# Shaping a minibinder against the HIT domain of an aprataxin-like protein

The target was the HIT domain of the aprataxin-like protein from Schizosaccharomyces pombe. The binding site combined a nonpolar patch, formed by a helix and neighbouring loops, with a rim of charged side chains.

Target sequence: LKVYIESPESYKNVIYYDDDVVLVRDMFPKSKMHLLLMTRDPHLTHVHPLEIMMKHRSLVEKLVSYVQGDLSGLIFDEARNCLSQQLTNEALCNYIKVGFHAGPSMNNLHLHIMTLDHVSPSL

Starting binder, 79 residues: SELERIKRDADIVLDMFRGGVRPEEDSELAKEVRRYIRRLIRRLEKEGGKYAYIVRRLKRVLRNMYPGFYLDKSKKLIQ

Backbone model:
Amino acid sequence: LKVYIESPESYKNVIYYDDDVVLVRDMFPKSKMHLLLMTRDPHLTHVHPLEIMMKHRSLVEKLVSYVQGDLSGLIFDEARNCLSQQLTNEALCNYIKVGFHAGPSMNNLHLHIMTLDHVSPSL
Amino acid sequence: SELERIKRDADIVLDMFRGGVRPEEDSELAKEVRRYIRRLIRRLEKEGGKYAYIVRRLKRVLRNMYPGFYLDKSKKLIQ
Repeated sequence: LKVYIESPESYKNVIYYDDDVVLVRDMFPKSKMHLLLMTRDPHLTHVHPLEIMMKHRSLVEKLVSYVQGDLSGLIFDEARNCLSQQLTNEALCNYIKVGFHAGPSMNNLHLHIMTLDHVSPSL
Repeated sequence: SELERIKRDADIVLDMFRGGVRPEEDSELAKEVRRYIRRLIRRLEKEGGKYAYIVRRLKRVLRNMYPGFYLDKSKKLIQ
């Protein structure tokens, strides 16, 4: 995961980056759409997630803000590519979950953006 | 609002523990995390029973931060 933080321009599975964050497709997806949003801040990329919650809450707020704002269109577009092009953004909200958990590295905060594959899109 | 933020933070913490995120046992971080979780509990309990379900789950994390096995001589261990 650190290669995406350091050189996001070099990887096709990076679907968005700027100076602060990188959005990447998980190499080992657990659902039809599985994205990871990560900070690029070298002082925070290896800070324990519970320490981030206690001491660096502004990062948590920033990541949530990206998902709800600047990246929402990209996320909905990716979800349509993974599920169905006929789904509206409103319908897609029923099939997308956002959460935190430890990835393969227990020392990095990852915001996971995933489809709920057990819920039928036709319903 | 500050209360909505505290609720969201509590939900994130619970999600992290569900996913297996733990501070190292007997570490300074573990002590800090326990204080933090107690602070979340206190803030949510000020609202009476409105957040009782979240408070109960946070208290469970404090009691069983490092889940193990309990042997029951008459039953199989449940985890």

At the centre of the site lay target Pro49, Leu50, Met53, Met54 and Phe100, bordered by Lys55, Arg57 and Glu61. The binder covered this surface with its first two helices and the loop between them.

Every structure and outcome described here came from computational prediction, and none was measured. Each trial applied one or more substitutions to the best binder so far, called the parent.

## Trial 1: Asp11Ser + Asp15Glu + Val33Ala

In the binder's first helix, Asp11 had no stable target contact, while Asp15 hydrogen-bonded to the backbone of target Phe100. Binder Val33, in the second helix, rested on target Leu50 and Met54.

The variant scored slightly below the parent and was dropped. Glu15 formed a salt bridge with target Lys97 and a hydrogen bond with His101, but Ala33 only grazed the patch, and several other nonpolar contacts disappeared. Lost packing may have outweighed the polar gains, although no single substitution could be blamed.

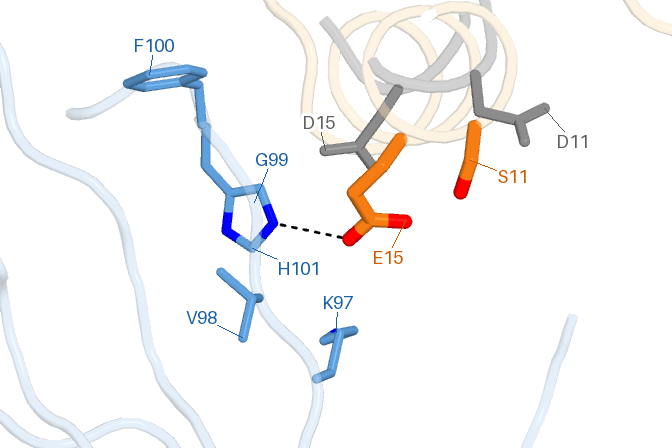
Asp15Glu and Asp11Ser with target Lys97, Phe100 and His101, showing old side chains in gray, new ones in orange and target residues in blue. These views use one predicted model apiece and draw its polar contacts as dashes; the discussion ignores those that don't recur across predictions.

## Trial 2: Asp15Ser

Binder Asp15, the hydrogen-bond partner of the target's Phe100 backbone, became a small, neutral serine.

This design scored above the parent and replaced it. Ser15 hardly reached target Phe100, and binder Ile12 shifted from that ring to target Val60. The hydrogen bond was evidently dispensable, perhaps because it had not repaid the cost of stripping water from a carboxylate beside a nonpolar surface.

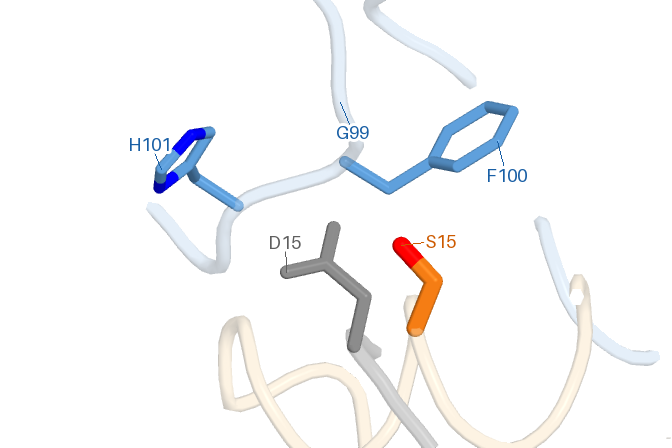
Asp15Ser beside target Gly99, Phe100 and His101.

## Trial 3: Asp9Gln

Asp9, in the binder's first helix, lay against target Met53 and formed a salt bridge with Arg57. Glutamine lengthened the side chain and removed its charge.

The result was about level with the parent, which was kept. Gln9 leaned on target Arg57 without a salt bridge, while binder Val13 and Tyr36 gained contact with target Met53. Either the charge pair contributed little, or the rearranged packing made up for it.

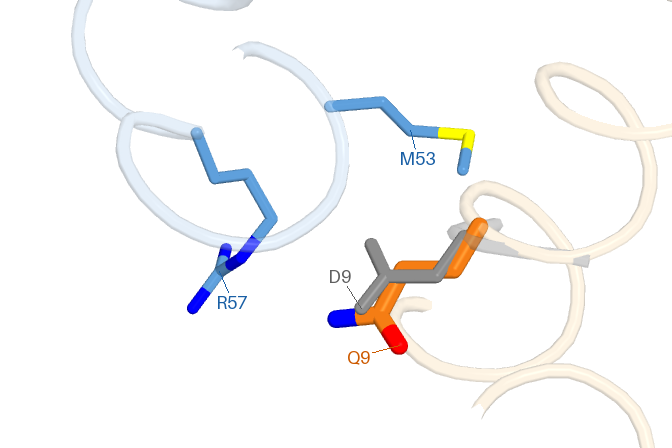
Asp9Gln with target Met53 and Arg57.

## Trial 4: Gly19Leu + Val21Ile + Arg22Phe

Binder Gly19, at the end of the first helix, shared a backbone-to-backbone hydrogen bond with target Ala102. In the following loop, Val21 touched target Pro49 and Leu50, and binder Arg22 made a backbone hydrogen bond to target His48.

The combination scored far below the parent and was discarded. The binder could not be placed reliably, so its new contacts were unknown. Glycine permits backbone angles that leucine disfavors, making a distorted turn plausible, but the substitutions were not tested separately.

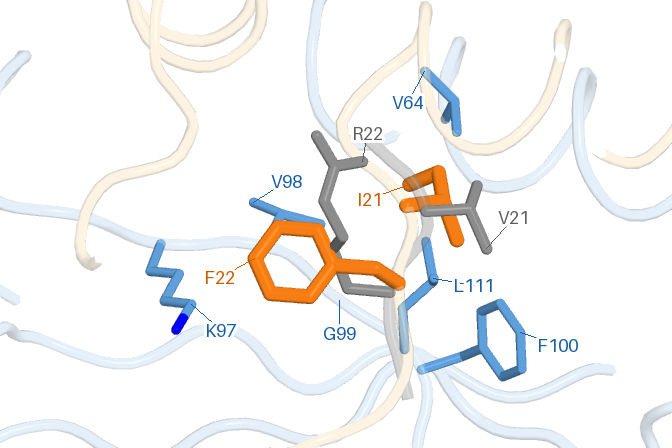
Val21Ile and Arg22Phe, with the parent overlaid on the new pose, near target Val64, Lys97 and Phe100.

## Trial 5: Val33Ala + Pro67Lys + Leu71Asp

Binder Val33 sat against target Leu50 and Met54, whereas Pro67 and Leu71, in a later binder loop, had no lasting contact with the target.

Scoring far below the parent, this variant was also set aside. No dependable binding arrangement emerged. A smaller side chain at position 33 could have loosened the interface, and losing proline could have made the loop more flexible, but this trial could not distinguish the causes.

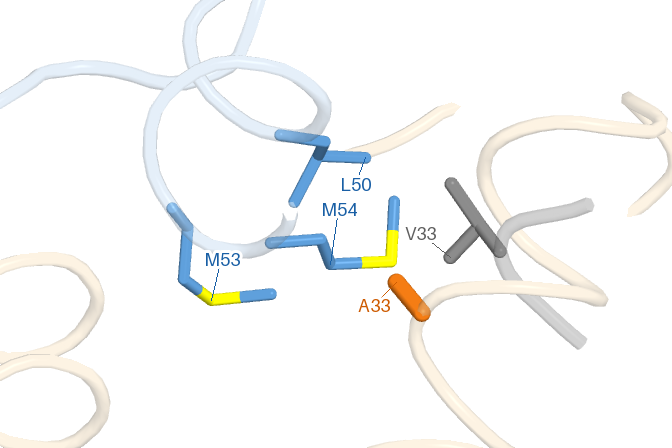
Val33Ala with target Leu50, Met53 and Met54.

## Trial 6: Met16Trp

Met16 reached from the binder's first helix into the middle of the site, among target Pro49, Leu50, Met53 and Phe100.

With tryptophan there, the design scored far below the parent, and methionine stayed. The prediction gave no trustworthy placement of the binder. Methionine is slender and flexible, and a rigid double ring probably could not fit the same space, even though both side chains are hydrophobic.

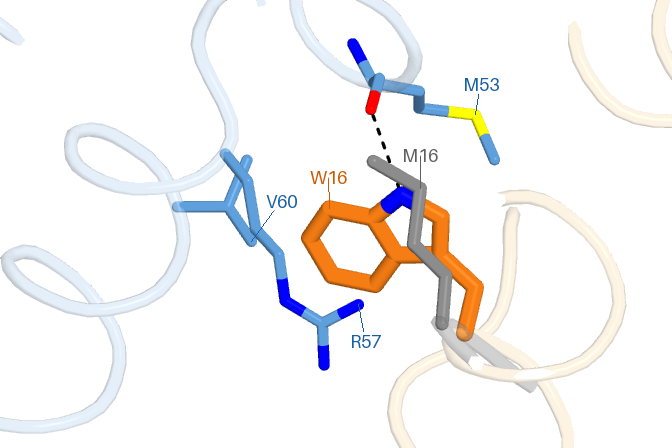
Met16Trp, with the parent overlaid on the new pose, near target Met53, Arg57 and Val60.

## Trial 7: Val33Ala

Here the only change was to trim binder Val33, which lay on target Leu50 and Met54.

That was enough to score far below the parent, so valine was retained. Ala33 scarcely met either residue. Binder Met16 also lost target Phe100, and binder Gly19 lost its hydrogen bond to target Ala102, despite some gains elsewhere. Valine therefore seemed to help seat the wider interface. Why the same substitution accompanied only a slight decline in trial 1, with a different parent and other changes, remained unclear.

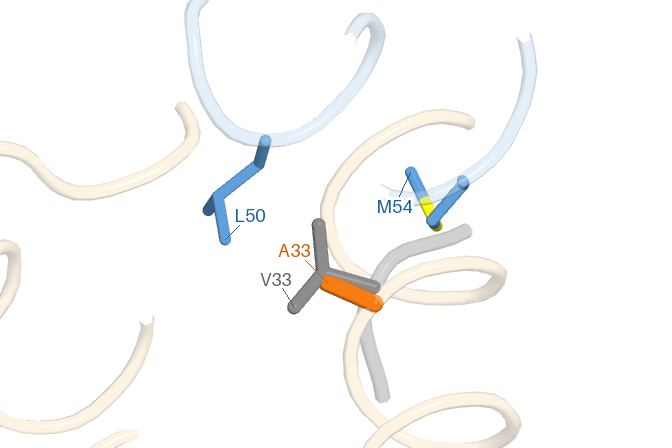
Val33Ala opposite target Leu50 and Met54.

## Trial 8: Val13Trp

Val13, in the binder's first helix, only brushed target Met53. Tryptophan put a much larger nonpolar group in its place.

The variant scored far below the parent and went no further. Its position on the target was too uncertain to assign contacts. The ring was probably too bulky, since a light contact need not mean a large cavity.

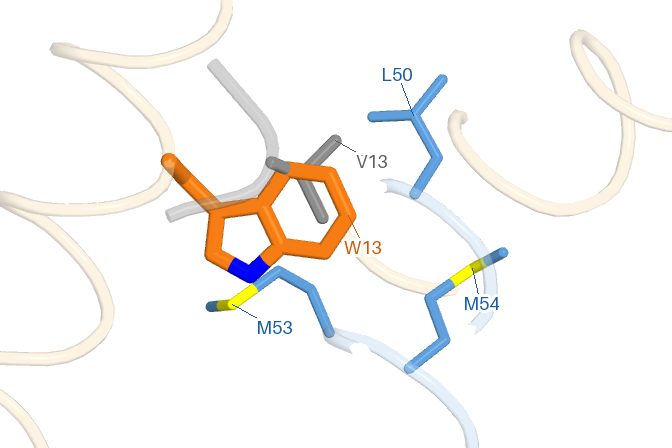
Val13Trp with target Leu50, Met53 and Met54.

## Trial 9: Leu71Asp + Lys76Asn + Ile78Phe

These substitutions lay near the binder's C terminus, with Leu71 in a loop and Lys76 and Ile78 in the fourth helix. None of these residues touched the target consistently.

The design scored above the parent, and all three substitutions were carried forward. The new residues made no steady contacts either, so the interface did not explain the gain. An effect on the binder's own fold was possible, but could not be assigned to any one change.

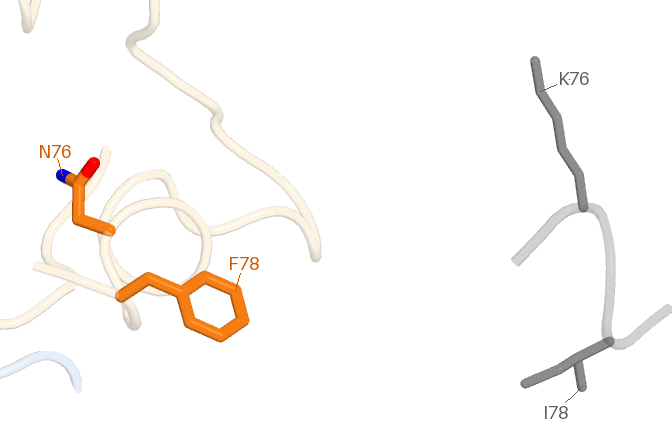
Ile78Phe and Lys76Asn, with the parent overlaid on the new pose and no target residue close enough to draw.

## Trial 10: Leu14Ile

Binder Leu14, a first-helix residue with no regular target partner, was exchanged for its isomer.

Isoleucine scored below the parent and was not kept. It too stayed off the target, although binder Ser15 gained a hydrogen bond to the target's Phe100 backbone. The contacts did not account for the decline. Isoleucine branches close to the backbone and may have suited the helix or its internal packing less well.

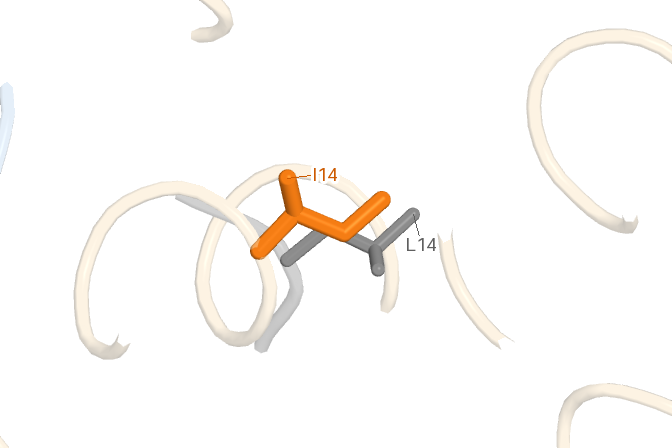
Leu14Ile, with no target residue near enough to be shown.

## Trial 11: Asp11Leu + Val13Met + Ser74Gly

Binder Val13 lightly touched target Met53. Neither Asp11, in the binder's first helix, nor Ser74, in its fourth, had a persistent contact.

Together the substitutions scored below the parent, which remained in place. Met13 reached target Leu50, Leu11 and Gly74 found no partners, and binder Glu32 lost its packing against target Met54. An exposed leucine or a helix-loosening glycine might have been costly, but their effects were not separated.

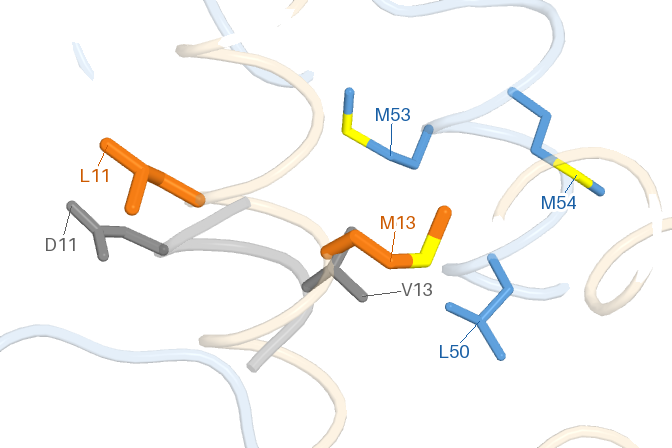
Val13Met and Asp11Leu with target Leu50, Met53 and Met54.

## Trial 12: Val13Met

Binder Val13, at the fringe of target Met53, was now changed to methionine alone.

This scored about the same as the parent and was not adopted. Met13 again settled against target Leu50. The position apparently tolerated a flexible chain where it had not tolerated tryptophan. The decline in trial 11 thus probably involved Asp11Leu, Ser74Gly or an interaction among the substitutions.

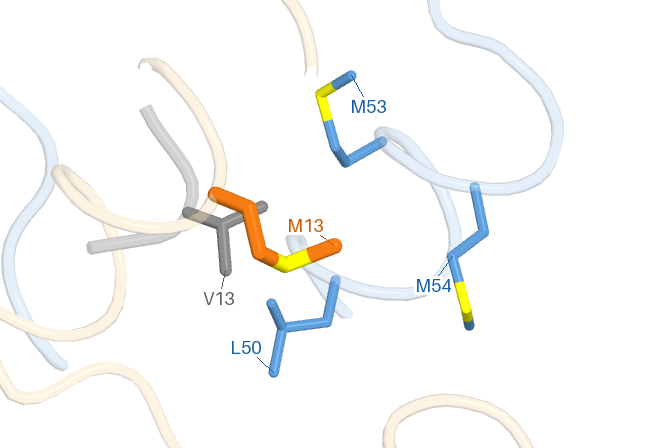
Val13Met beside target Leu50, Met53 and Met54.

## Trial 13: Ser15Met

Binder Ser15 made only glancing contact with target Gly99 and Phe100. Methionine offered a longer, nonpolar side chain.

The variant scored slightly above the parent and became the new parent. Met15 packed against the target's Phe100. Since serine had improved on aspartate and methionine modestly on serine, this position seemed to prefer an uncharged residue, with a small further benefit from hydrophobic contact.

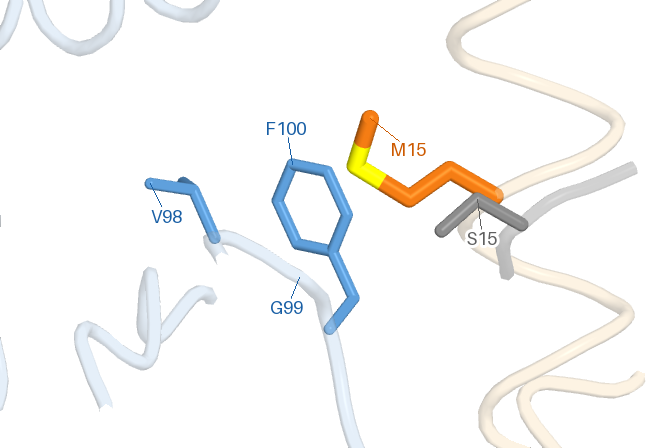
Ser15Met with target Val98, Gly99 and Phe100.

## Trial 14: Val33Ala + Val61Ala + Leu77Ile

Binder Val33 still covered target Leu50 and Met54. Val61 and Leu77, in the binder's third and fourth helices, had no stable target contacts.

The design scored far below the parent and was rejected. The binder shifted on the target, with Ala33 keeping valine's partners and Ile77 meeting target Val64, Val67, Gln68 and Val98. Extra contacts in an altered pose were thus no guarantee of improvement. Trial 7 made Val33Ala a likely contributor, though Val61Ala might also have weakened the binder's fold.

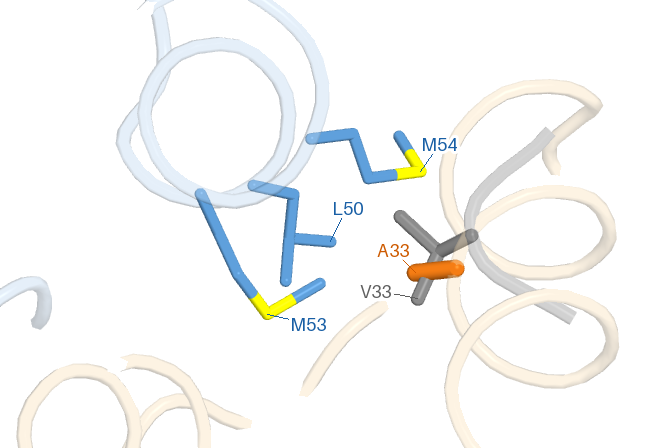
Val33Ala near target Leu50, Met53 and Met54.

## Trial 15: Phe17Ile

Phe17, in the binder's first helix, rested against target Leu50. Isoleucine kept the position nonpolar but shortened its reach.

The substitution scored below the parent, so phenylalanine stayed. Ile17 only skimmed target Leu50, binder Val21 lost that residue too, and binder Ile12 lost target Phe100. New contacts with target His101 apparently did not compensate for the poorer coverage of the nonpolar patch.

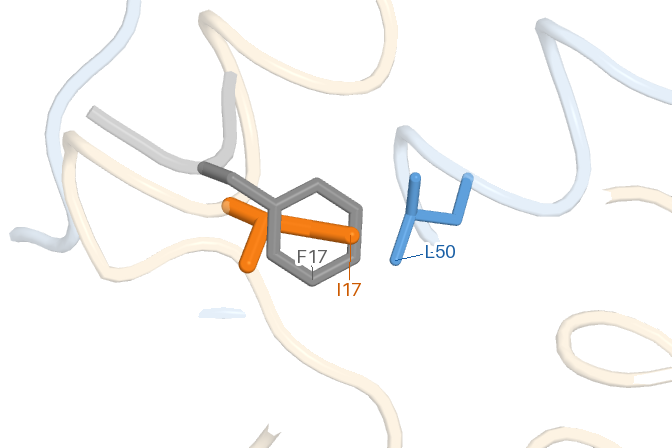
Phe17Ile next to target Leu50.

## Trial 16: Asp9Tyr

Binder Asp9, which touched target Met53 and paired with the charge of Arg57, was replaced by tyrosine.

The design scored roughly even with the parent, which was retained. Tyr9 lay along target Met53, Arg57 and Glu61 and hydrogen-bonded to the arginine and glutamate, while binder Arg5 moved off target Arg57. As with glutamine, other interactions seemed able to stand in for the salt bridge without a net gain.

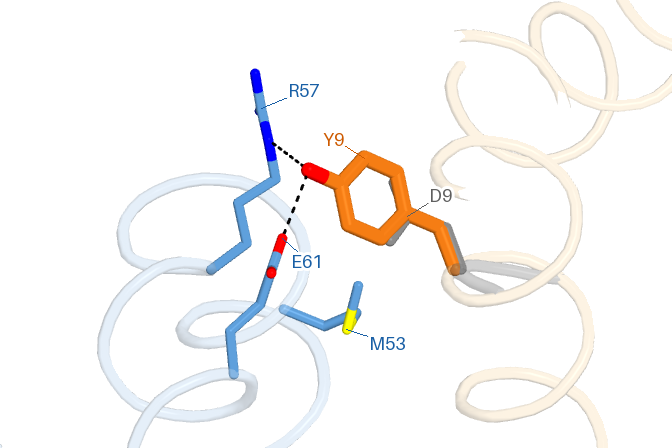
Asp9Tyr with target Met53, Arg57 and Glu61.

## Trial 17: Lys75Phe

Lys75, in the binder's fourth helix, had no sustained contact with the target.

Phenylalanine scored neither clearly above nor below the parent and was not carried forward. It found no target partner either, suggesting that this position had little bearing on the interface.

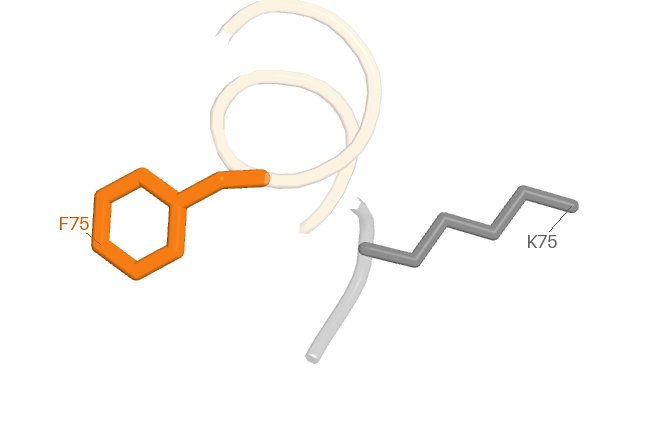
Lys75Phe, with no target residue within drawing distance.

## The final design and what the target wants

The best design came from trial 13 and differed from the start by Asp15Met + Leu71Asp + Lys76Asn + Ile78Phe. It scored far above the starting binder, and its interface was predicted with moderate confidence.

Final sequence: SELERIKRDADIVLMMFRGGVRPEEDSELAKEVRRYIRRLIRRLEKEGGKYAYIVRRLKRVLRNMYPGFYDDKSKNLFQ

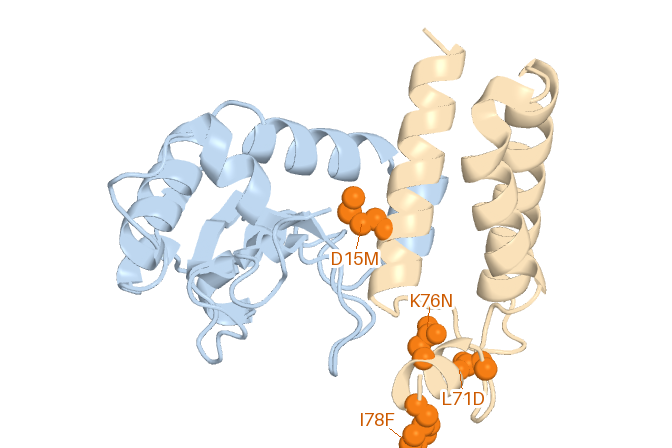
The final complex, with the target in pale blue, the binder in pale orange and side chains that differ from the start as orange spheres.

The predictions favored a closely fitted nonpolar face over target Pro49, Leu50, Met53, Met54 and Phe100. On the binder, this meant flexible Met16 at the centre, aromatic Phe17 and branched Val33 over target Leu50, and an uncharged residue at position 15, with methionine the best of those tried. Binder Ile12, Val21 and Tyr36 completed the face, while Gly19 and Arg22 supplied backbone hydrogen bonds, though none was varied alone.

At the rim, binder Arg8, Asp9 and Glu32 paired with target Glu61, Arg57 and Lys55, respectively. Binder position 9 also accepted glutamine or tyrosine, and position 13 accepted methionine. The predictions disfavored tryptophan at binder positions 13 and 16, the smaller side chains tried at 17 and 33, isoleucine at 14, and the combined replacement of Gly19, Val21 and Arg22.